The target is a DUF4154 domain-containing protein from Azospira.

Target sequence: MRRCLLLLCCWPLWALANPPSEAAVKAALVANLANYAEWGEGNWSVRHTLICVAGRGPVVDSLLALDSQTLLGRRIGVSPRSRPAEARDCQVLFLGDAPGRSQGDWDLEWTQALATAPVLTVCEGEDLVSQGCMVGLAREGTQVAFDVNLAALRRANIRLSAHLLRLARTIYGRPR

Starting minibinder sequence: MILYARFLLKLFVSKLEDAKKEGDEEEIRKIIKNAEEFLKVFKEIISEEDLEWFINEVKEILR

A model of the two together, with the target as the first chain:
Amino acid sequence: MRRCLLLLCCWPLWALANPPSEAAVKAALVANLANYAEWGEGNWSVRHTLICVAGRGPVVDSLLALDSQTLLGRRIGVSPRSRPAEARDCQVLFLGDAPGRSQGDWDLEWTQALATAPVLTVCEGEDLVSQGCMVGLAREGTQVAFDVNLAALRRANIRLSAHLLRLARTIYGRPR
Amino acid sequence: MILYARFLLKLFVSKLEDAKKEGDEEEIRKIIKNAEEFLKVFKEIISEEDLEWFINEVKEILR
């Protein structure tokens, strides 16, 4: 009986080894976007990638856990922002769950304030164009998918690599 | 729910294909090093099936 109790005390550590979550995959995508984007204006460091998060939720939590990691030869900083004006120094901004507000109104407040800023805006949801984000994250079956709004990217003078665009689910705002 | 991140590995494969086509041996080495670093950071979102697929793709490109 006493030896069985010792094995039970060790069991919870093994049970915490979970399979990948949707949030972890989405956070990994967001963290890697900077390596597939070019900012036409803005003095971004080649030694650091600054990812900002706004709002709350499991993707925000997963991104914050990546702070101080080195990825693709650059140190990743993950930093919260409370107001859109504070996000102009971010290379990437992830919009999480709105704090006590309509998600659509909150998303638009941020994306309208940053529409011409050299900040790659990323959100979740089904209506990337009405949210004003440049990249929208979604789930498609057992995989994470993303959509791109080229018109929003052009307004901010940001380009995404052809490598990334080939993997996009839907591309909005193509020039005619 | 288990979600797979094969699309992130596809980005490395796509860049490696271009570097091989251009004969850029330094870029090839950089891409491989970066992929190894990525796998160390994100091993929890990469299934054994996706890793096996990725290794086979890299071998085929570098043949």
């Amino acid at each position: 009986m006493r030896r069985c109790l010792l094995l039970l005390c060790c069991w919870p550590l093994w049970a915490l080894a979970n399979p990948p979550s949707e949030a972890a995959v989405k956070a990994a995508l967001v963290a890697n976007l900077a390596n597939y984007a070019e900012w036409g204006e803005g003095n971004w460091s080649v030694r650091h990638t600054l990812i900002c998060v706004a709002g709350r939720g499991p993707v925000v939590d997963s991104l914050l856990a990546l702070d101080s990691q080195t990825l693709l030869g650059r140190r990743i900083g993950v930093s919260p922002r409370s107001r859109p004006a504070e996000a102009r120094d971010c290379q990437v901004l992830f919009l999480g769950d709105a704090p006590g507000r309509s998600q659509g109104d909150w998303d638009l407040e941020w994306t309208q304030a940053l529409a011409t800023a050299p900040v790659l805006t990323v959100c979740e949801g089904e209506d990337l164009v009405s949210q004003g984000c440049m990249v929208g994250l979604a789930r498609e079956g057992t995989q994470v998918a993303f959509d791109v709004n080229l018109a929003a990217l052009r307004r901010a003078n940001i380009r995404l690599s052809a490598h990334l665009l080939r993997l996009a689910r839907t591309i909005y705002g193509r020039p005619r | 729910m288990i979600l797979y991140a094969r699309f992130l590995l596809k980005l490395f494969v796509s860049k490696l294909e271009d570097a091989k086509k251009e004969g850029d041996e330094e870029e090839i080495r950089k891409i491989i090093k970066n992929a190894e670093e990525f796998l160390k950071v994100f091993k929890e979102i990469i299934s054994e099936e996706d890793l096996e697929w990725f290794i086979n793709e890299v071998k085929e490109i570098l043949r």

All structures and binding outcomes described here were predicted by computation, and none was measured in an experiment.

The first step combined F7W and K15E in the binder's first helix. Phe7 had packed against the target's Val25, Leu29 and Val144, and Lys15 against its Tyr36 and His163. The pair was predicted to be neutral, so the starting design remained the current lead. Trp7 lost Val25 but hydrogen-bonded to the target's Val144 backbone, while Glu15 added a hydrogen bond to its Tyr36. New hydrogen bonds need not help, since polar groups give up water to form them.

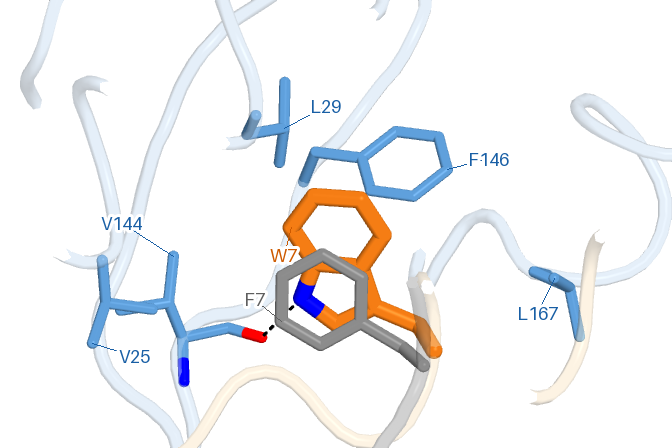
F7W beside target Val25, Leu29 and Val144, with the old side chain in gray, the new one in orange and target residues in blue. Only one of the repeated predictions is pictured each time, with dashes for its possible hydrogen bonds; the discussion ignores those that don't recur across predictions.

Next came Y4F, K10V and E44R. Tyr4, in the binder's N-terminal loop, had made a backbone-to-backbone hydrogen bond with target Thr142. Lys10 had rested on target Leu167, and Glu44 had grazed target Pro20. This variant underperformed severely in silico and was discarded. No reliable binding pose emerged, leaving the cause unclear, though valine's low helix propensity may have contributed.

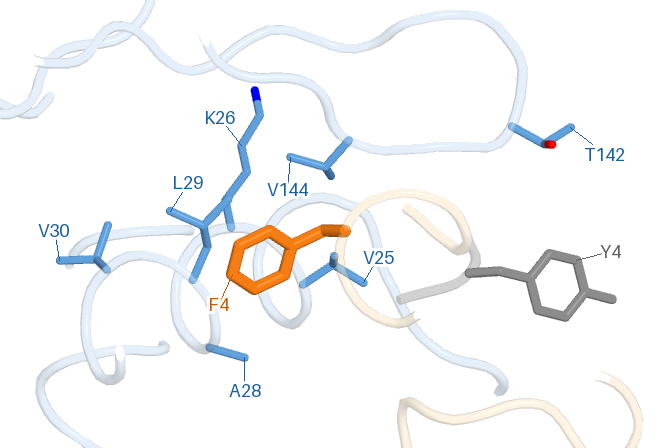
Y4F, superimposed on the earlier pose, near target Val25, Thr142 and Val144.

L3Y was then paired with N34D. Leu3 had lain against the target's Glu22, Arg139, Thr142 and Gln143, while Asn34, in the binder's second helix, had touched target Leu72. The combination was computed to be favorable and became the current lead. Tyr3 reached the target's Ser21 and hydrogen-bonded to its Glu22 and Arg139, whereas Asp34 simply kept the old contact. A ring with a polar tip plausibly suited this charged patch better than leucine, although neither substitution was tested alone.

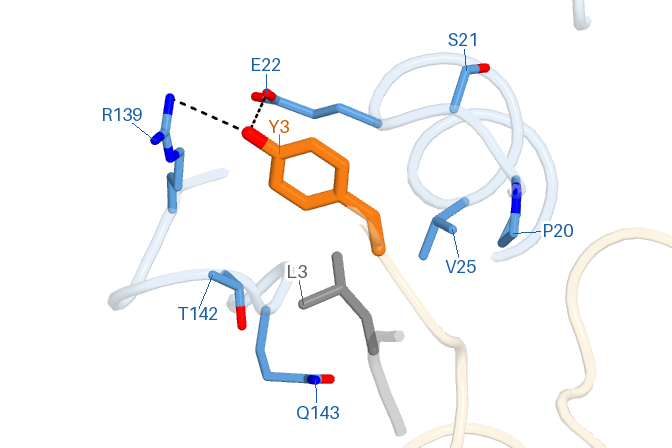
L3Y among target Ser21, Glu22, Arg139 and Thr142.

The following step introduced I2V, E37Q and E44H. Ile2 had packed on target Pro20, which the binder's Glu44 only brushed. Glu37 had sat against the target's Thr70 and Leu71, hydrogen-bonding to its Leu72 backbone. In silico, the variant matched the current lead and did not replace it. Val2 kept its contact and His44 stayed peripheral. Gln37 preserved glutamate's interactions and also bonded to the target's Gly73 backbone, suggesting that this site did not require a negative charge.

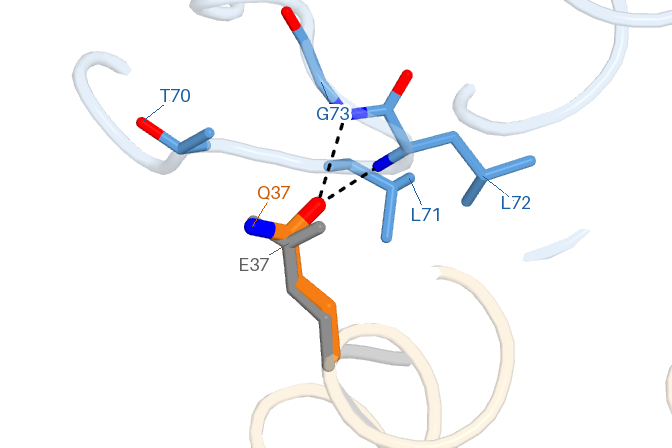
E37Q alongside target Thr70, Leu71, Leu72 and Gly73.

V41L and I55F enlarged two hydrophobic side chains. Val41 had touched target Leu71, while Ile55, in the binder's third helix, had no persistent contact with the target. Their joint effect was predicted to be neutral, and neither was kept. Leu41 shifted to target Gln69 and Phe55 stayed out of the interface, so the extra bulk apparently just exchanged one contact for another.

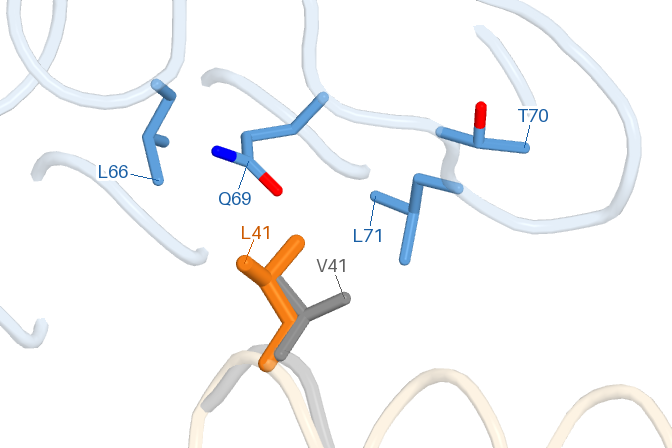
V41L near target Gln69 and Leu71.

E36L and E37L replaced neighboring glutamates in the second helix. Glu36 had made no lasting target contact, whereas Glu37 had engaged the target's Thr70, Leu71 and Leu72 backbone. The pair was computed to be unfavorable and was dropped. Neither leucine settled against the target. Leucine's side chain cannot form hydrogen bonds, so losing the polar link at binder position 37 was a likely cost.

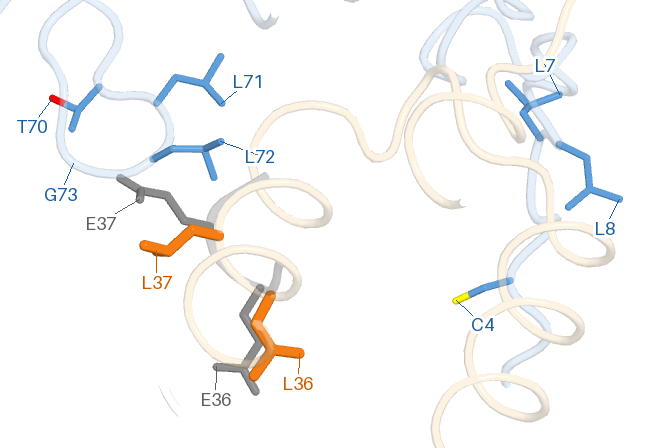
E36L and E37L with target Thr70, Leu71, Leu72 and Gly73.

Another step joined L8I with S47E. Leu8 had packed on target Ala28, and Ser47, in a binder loop, had no regular target partner. The change was predicted to be strongly deleterious and was rejected. Ile8 added target Leu29 and Glu47 reached the target's Pro19 and Pro20, but the binder's Tyr3 lost its hydrogen bond to target Glu22. Either the β-branched isoleucine or the new loop contact may have nudged the binder out of position.

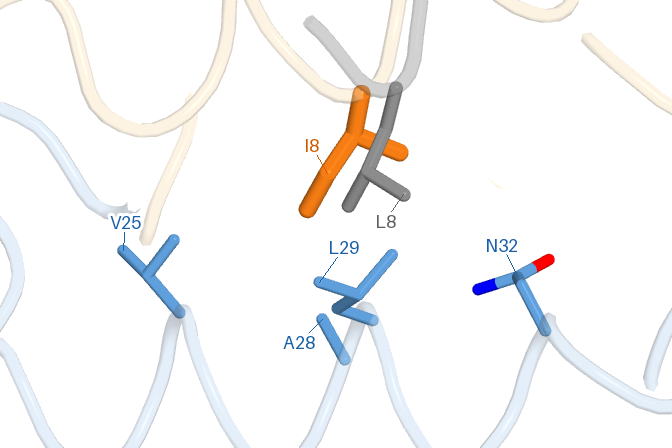
L8I facing target Ala28 and Leu29.

Y3N was tried with L39Y and L51M. Tyr3 had packed into the target's polar patch and hydrogen-bonded to its Glu22 and Arg139, while the binder's Leu39 and Leu51 lay outside the interface. The variant underperformed the current lead in silico and was set aside. Asn3 only skimmed the target's Thr142 and Gln143, and the other new residues made no stable target contact. Asparagine was probably too small to fill the ring's place, though changes within the binder's fold could also have mattered.

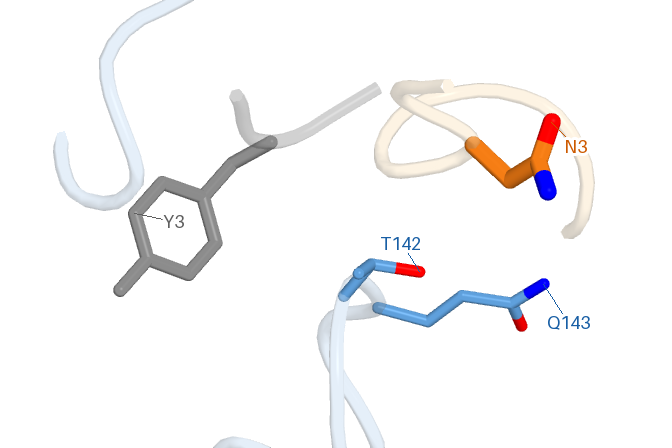
Y3N near target Thr142 and Gln143, with the old binder superimposed on the new pose.

A5Q and E37M followed. Ala5 had lightly touched target Val25, and Glu37 had held the target's Thr70–Leu72 segment through packing and a hydrogen bond. Together they were predicted to be deleterious, leaving the current lead in place. Gln5 hydrogen-bonded to target Gln143, but Met37 made only glancing contacts, and the binder's Phe7 slid from the target's Val25 and Val144 toward its Phe146 and Leu167. As with leucine, a nonpolar residue at position 37 seemed a poor match for exposed target backbone.

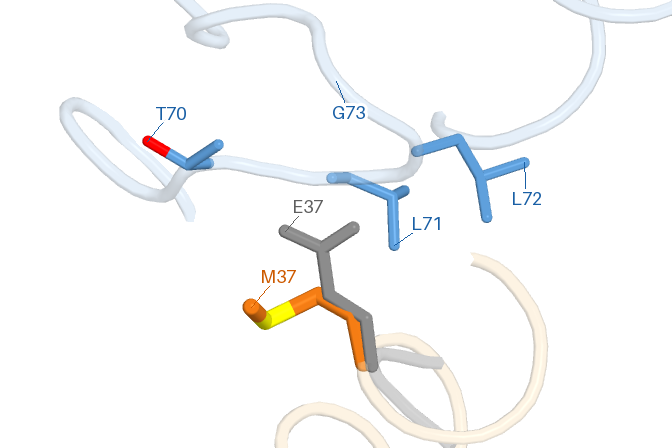
E37M beside target Thr70, Leu71 and Leu72.

I32V, F38L and F42P all fell in the second helix. Ile32 had no consistent target contact, Phe38 had packed on target Asn32, and Phe42 had covered the target's Ala28, Leu66 and Leu71. The set was computed to be highly unfavorable and was abandoned. No trustworthy pose was found. Proline lacks the backbone NH that a helix needs, so distortion was plausible, on top of the loss of both aromatic rings.

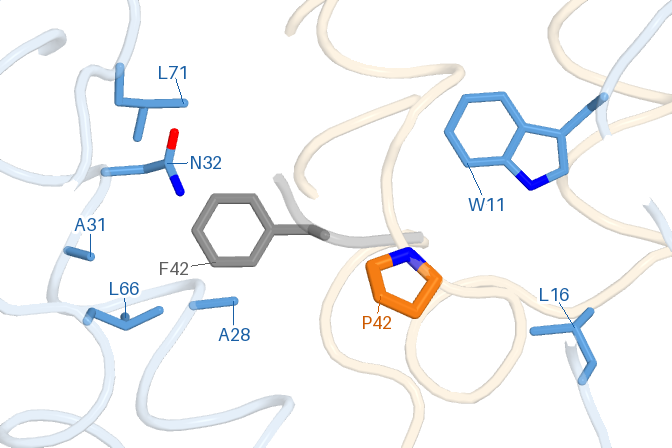
F42P, overlaid on the earlier pose, near target Ala28, Leu66 and Leu71.

In the first helix, K10R was combined with F12Y. Lys10 had leaned on target Leu167, and Phe12 had been at the fringe of the target's Tyr36 and Leu72. The resulting design underperformed in silico and was not retained. Both new residues kept the same partners, and the binder's Met1 lost target Thr142. Such small contact changes did not clearly explain the decline.

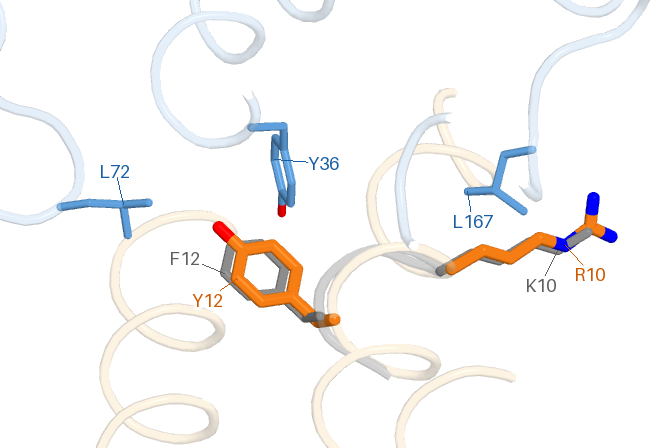
K10R and F12Y with target Tyr36, Leu72 and Leu167.

The next substitutions were D18S and E44L. Asp18 had packed against target His163, and Glu44 had only grazed target Pro20. The prediction was deleterious, so both were discarded. Ser18 scarcely reached that histidine, the binder's Leu11 also lost it, and Leu44 remained marginal. Removing a carboxylate near the target's His163 and Arg166 may have loosened this end of the helix.

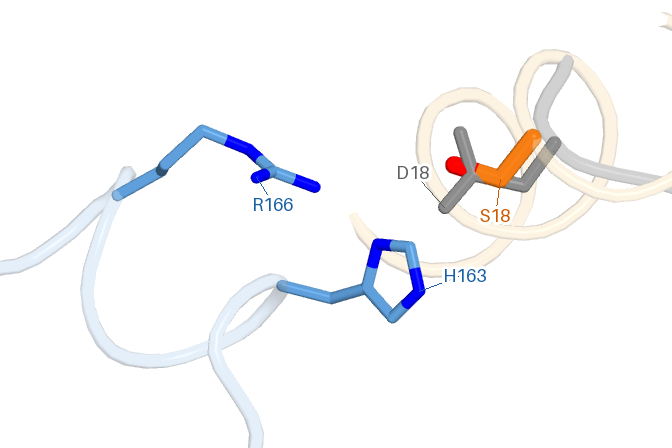
D18S near target His163 and Arg166.

E37L returned, this time with K43L and F54Y. Glu37 had linked the binder to the target's Thr70–Leu72 segment, while the binder's Lys43 and Phe54 had no sustained target contacts. This combination was predicted to be severely deleterious and was rejected. It gave no dependable pose. Losing glutamate's hydrogen bond probably hurt, but the decline exceeded that with E36L and E37L, hinting that the other substitutions contributed.

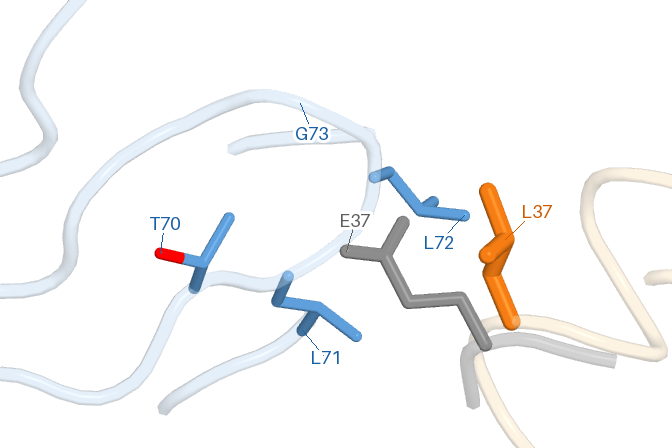
E37L with target Thr70, Leu71, Leu72 and Gly73.

Y4E, L8A and L39F were introduced together. Tyr4 had rested on target Pro20 and Leu8 on target Ala28, with Leu39 away from the interface. The variant fell far short of the current lead in silico and was dropped. Glu4 touched the target only faintly, and Ala8 and Phe39 made no steady contact. Shortening Leu8 likely left a gap over the hydrophobic target helix, although the new charge at position 4 could have shared the blame.

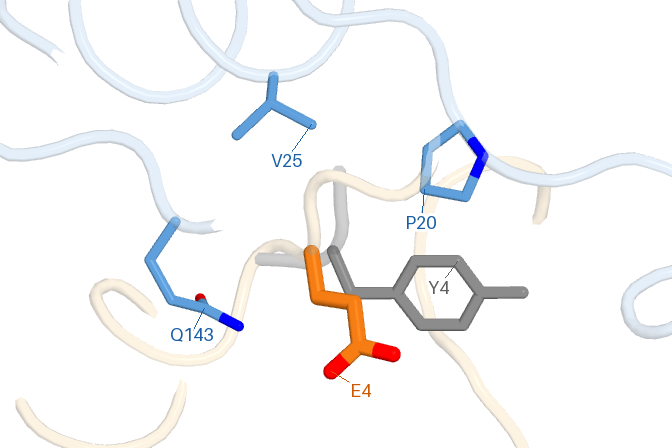
Y4E near target Pro20, Val25 and Gln143.

Y4S was paired with F7M. Tyr4 had contacted target Pro20, and Phe7 the target's Val25, Leu29 and Val144. This design outperformed the current lead in silico and took its place. Ser4 lay lightly against the target's Val25, Thr142 and Gln143, while Met7 packed on its Leu29 and Phe146. Flexible methionine may have fitted this hydrophobic pocket better than a rigid ring, or serine may have eased crowding in the loop; the step could not separate these possibilities.

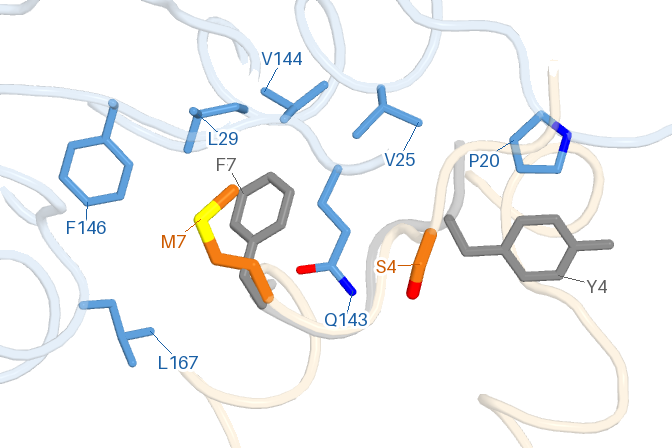
Y4S and F7M among target Val25, Leu29, Gln143 and Phe146.

I2V and E37Q were then revisited alongside K15R. Ile2 had brushed the target's Pro19 and Thr142, and Lys15 had packed on its Tyr36 and His163. Glu37 had lain against the target's Thr70 and Leu71, now bonding to both its Leu72 and Gly73 backbones. The trio was predicted to be beneficial and became the current lead. Val2 settled on target Pro19, while Arg15 and Gln37 kept their predecessors' partners. Arginine's flat guanidinium group may have suited the target's aromatic rings, but the contacts did not reveal the source of the gain.

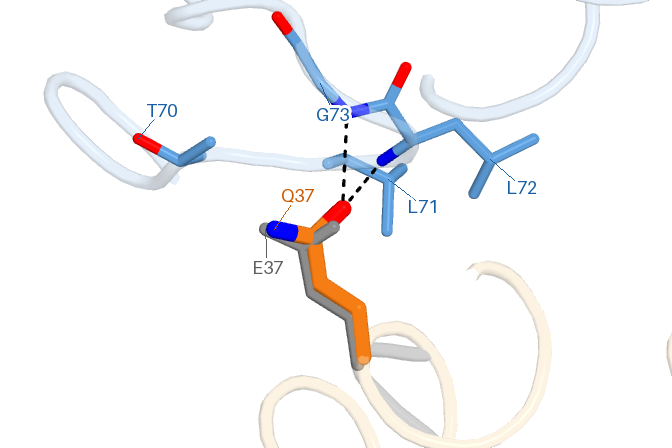
E37Q against target Thr70, Leu71, Leu72 and Gly73.

Q37H, F38T and F42V altered the second helix's binding face. Gln37 had hydrogen-bonded to the target's Leu72 and Gly73 backbones, Phe38 had packed on its Asn32 and Leu71, and Phe42 on its Ala28, Leu66 and Leu71. The substitutions were computed to be unfavorable and were not kept. His37 bonded instead to the target's Thr70 backbone, Thr38 retained only Leu71, and Val42 hardly reached Ala28. The smaller, β-branched residues probably covered this surface poorly and may have weakened the helix.

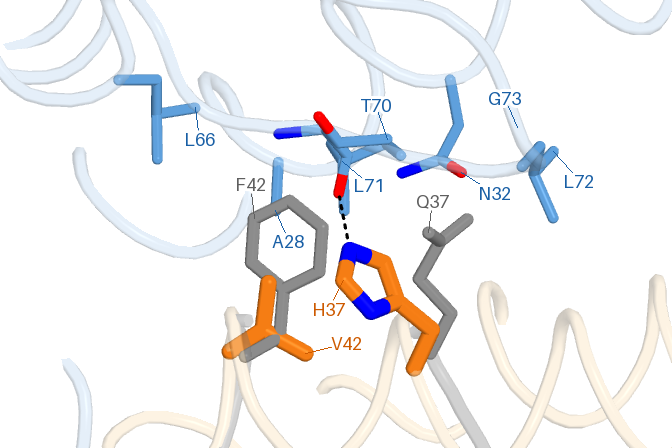
Q37H and F42V near target Ala28, Leu66, Thr70 and Leu71.

Y3F came with D34E and E44M. Tyr3 had packed into the target's polar patch, hydrogen-bonding to its Glu22 and Arg139. Asp34 had touched target Leu72, and Glu44 had skimmed the target's Asn18 and Pro20. The outcome was predicted to be neutral, and the current lead stood. Phe3 lacked the hydrogen bonds but added packing on the target's Val25 and Val144, while Glu34 and Met44 changed little. The ring at position 3 therefore seemed more important than its hydroxyl.

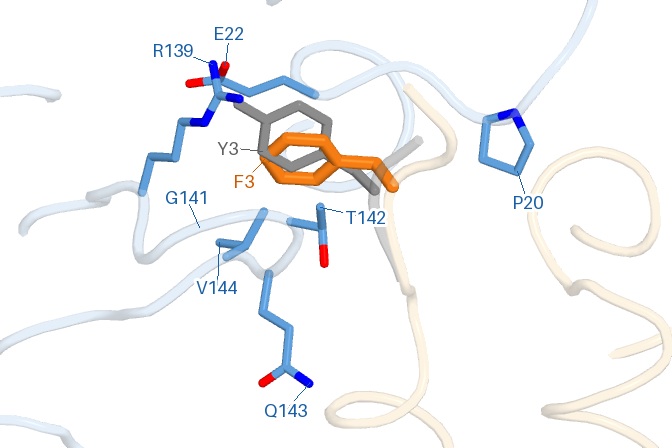
Y3F among target Glu22, Arg139, Thr142 and Val144.

The best design overall carried I2V, L3Y, Y4S, F7M, K15R, N34D and E37Q. It far outperformed the starting design in silico, and its interface was predicted with confidence.

Final minibinder sequence: MVYSARMLLKLFVSRLEDAKKEGDEEEIRKIIKDAEQFLKVFKEIISEEDLEWFINEVKEILR

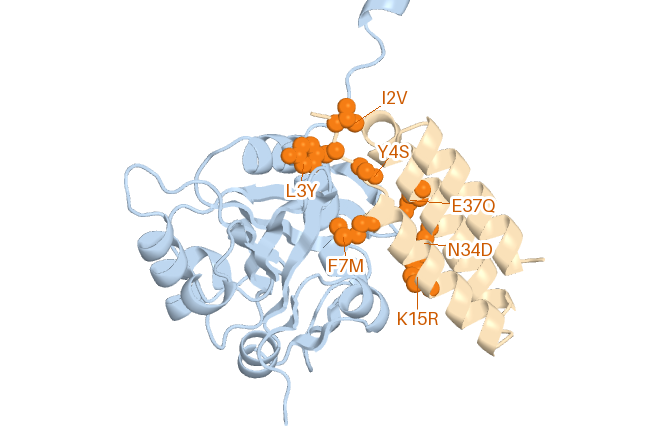
The whole final complex, with the target in pale blue, the binder in pale orange and side chains that differ from the start as orange spheres.

For this target, the predictions favored a hydrophobic center bordered by well-placed polar groups, though every inference rested on combined substitutions. In the binder's N-terminal loop, they favored an aromatic ring at position 3, beside the target's Glu22 and Arg139. Serine sufficed at position 4, which bonded to target Thr142 through its backbone.

Along the first helix, the favored design placed flexible Met7 against the target's Leu29, Val144, Phe146 and Leu167, with Leu8 on its Ala28 and Leu29, and Leu11 on its Tyr36, Leu164 and Leu167. The binder's polar Ser14, Arg15 and Asp18 gathered around target His163, with Asp18 forming a salt bridge to target Arg166. In the second helix, the predictions favored glutamine or glutamate at position 37 to hydrogen-bond with the target's Leu72–Gly73 backbone, and large hydrophobic rings at 38 and 42 to cover its Ala28, Asn32, Leu66 and Leu71.

They disfavored variants with nonpolar residues at binder position 37, shortened side chains at 3, 18, 38 or 42, alanine or isoleucine at 8, or proline within the second helix.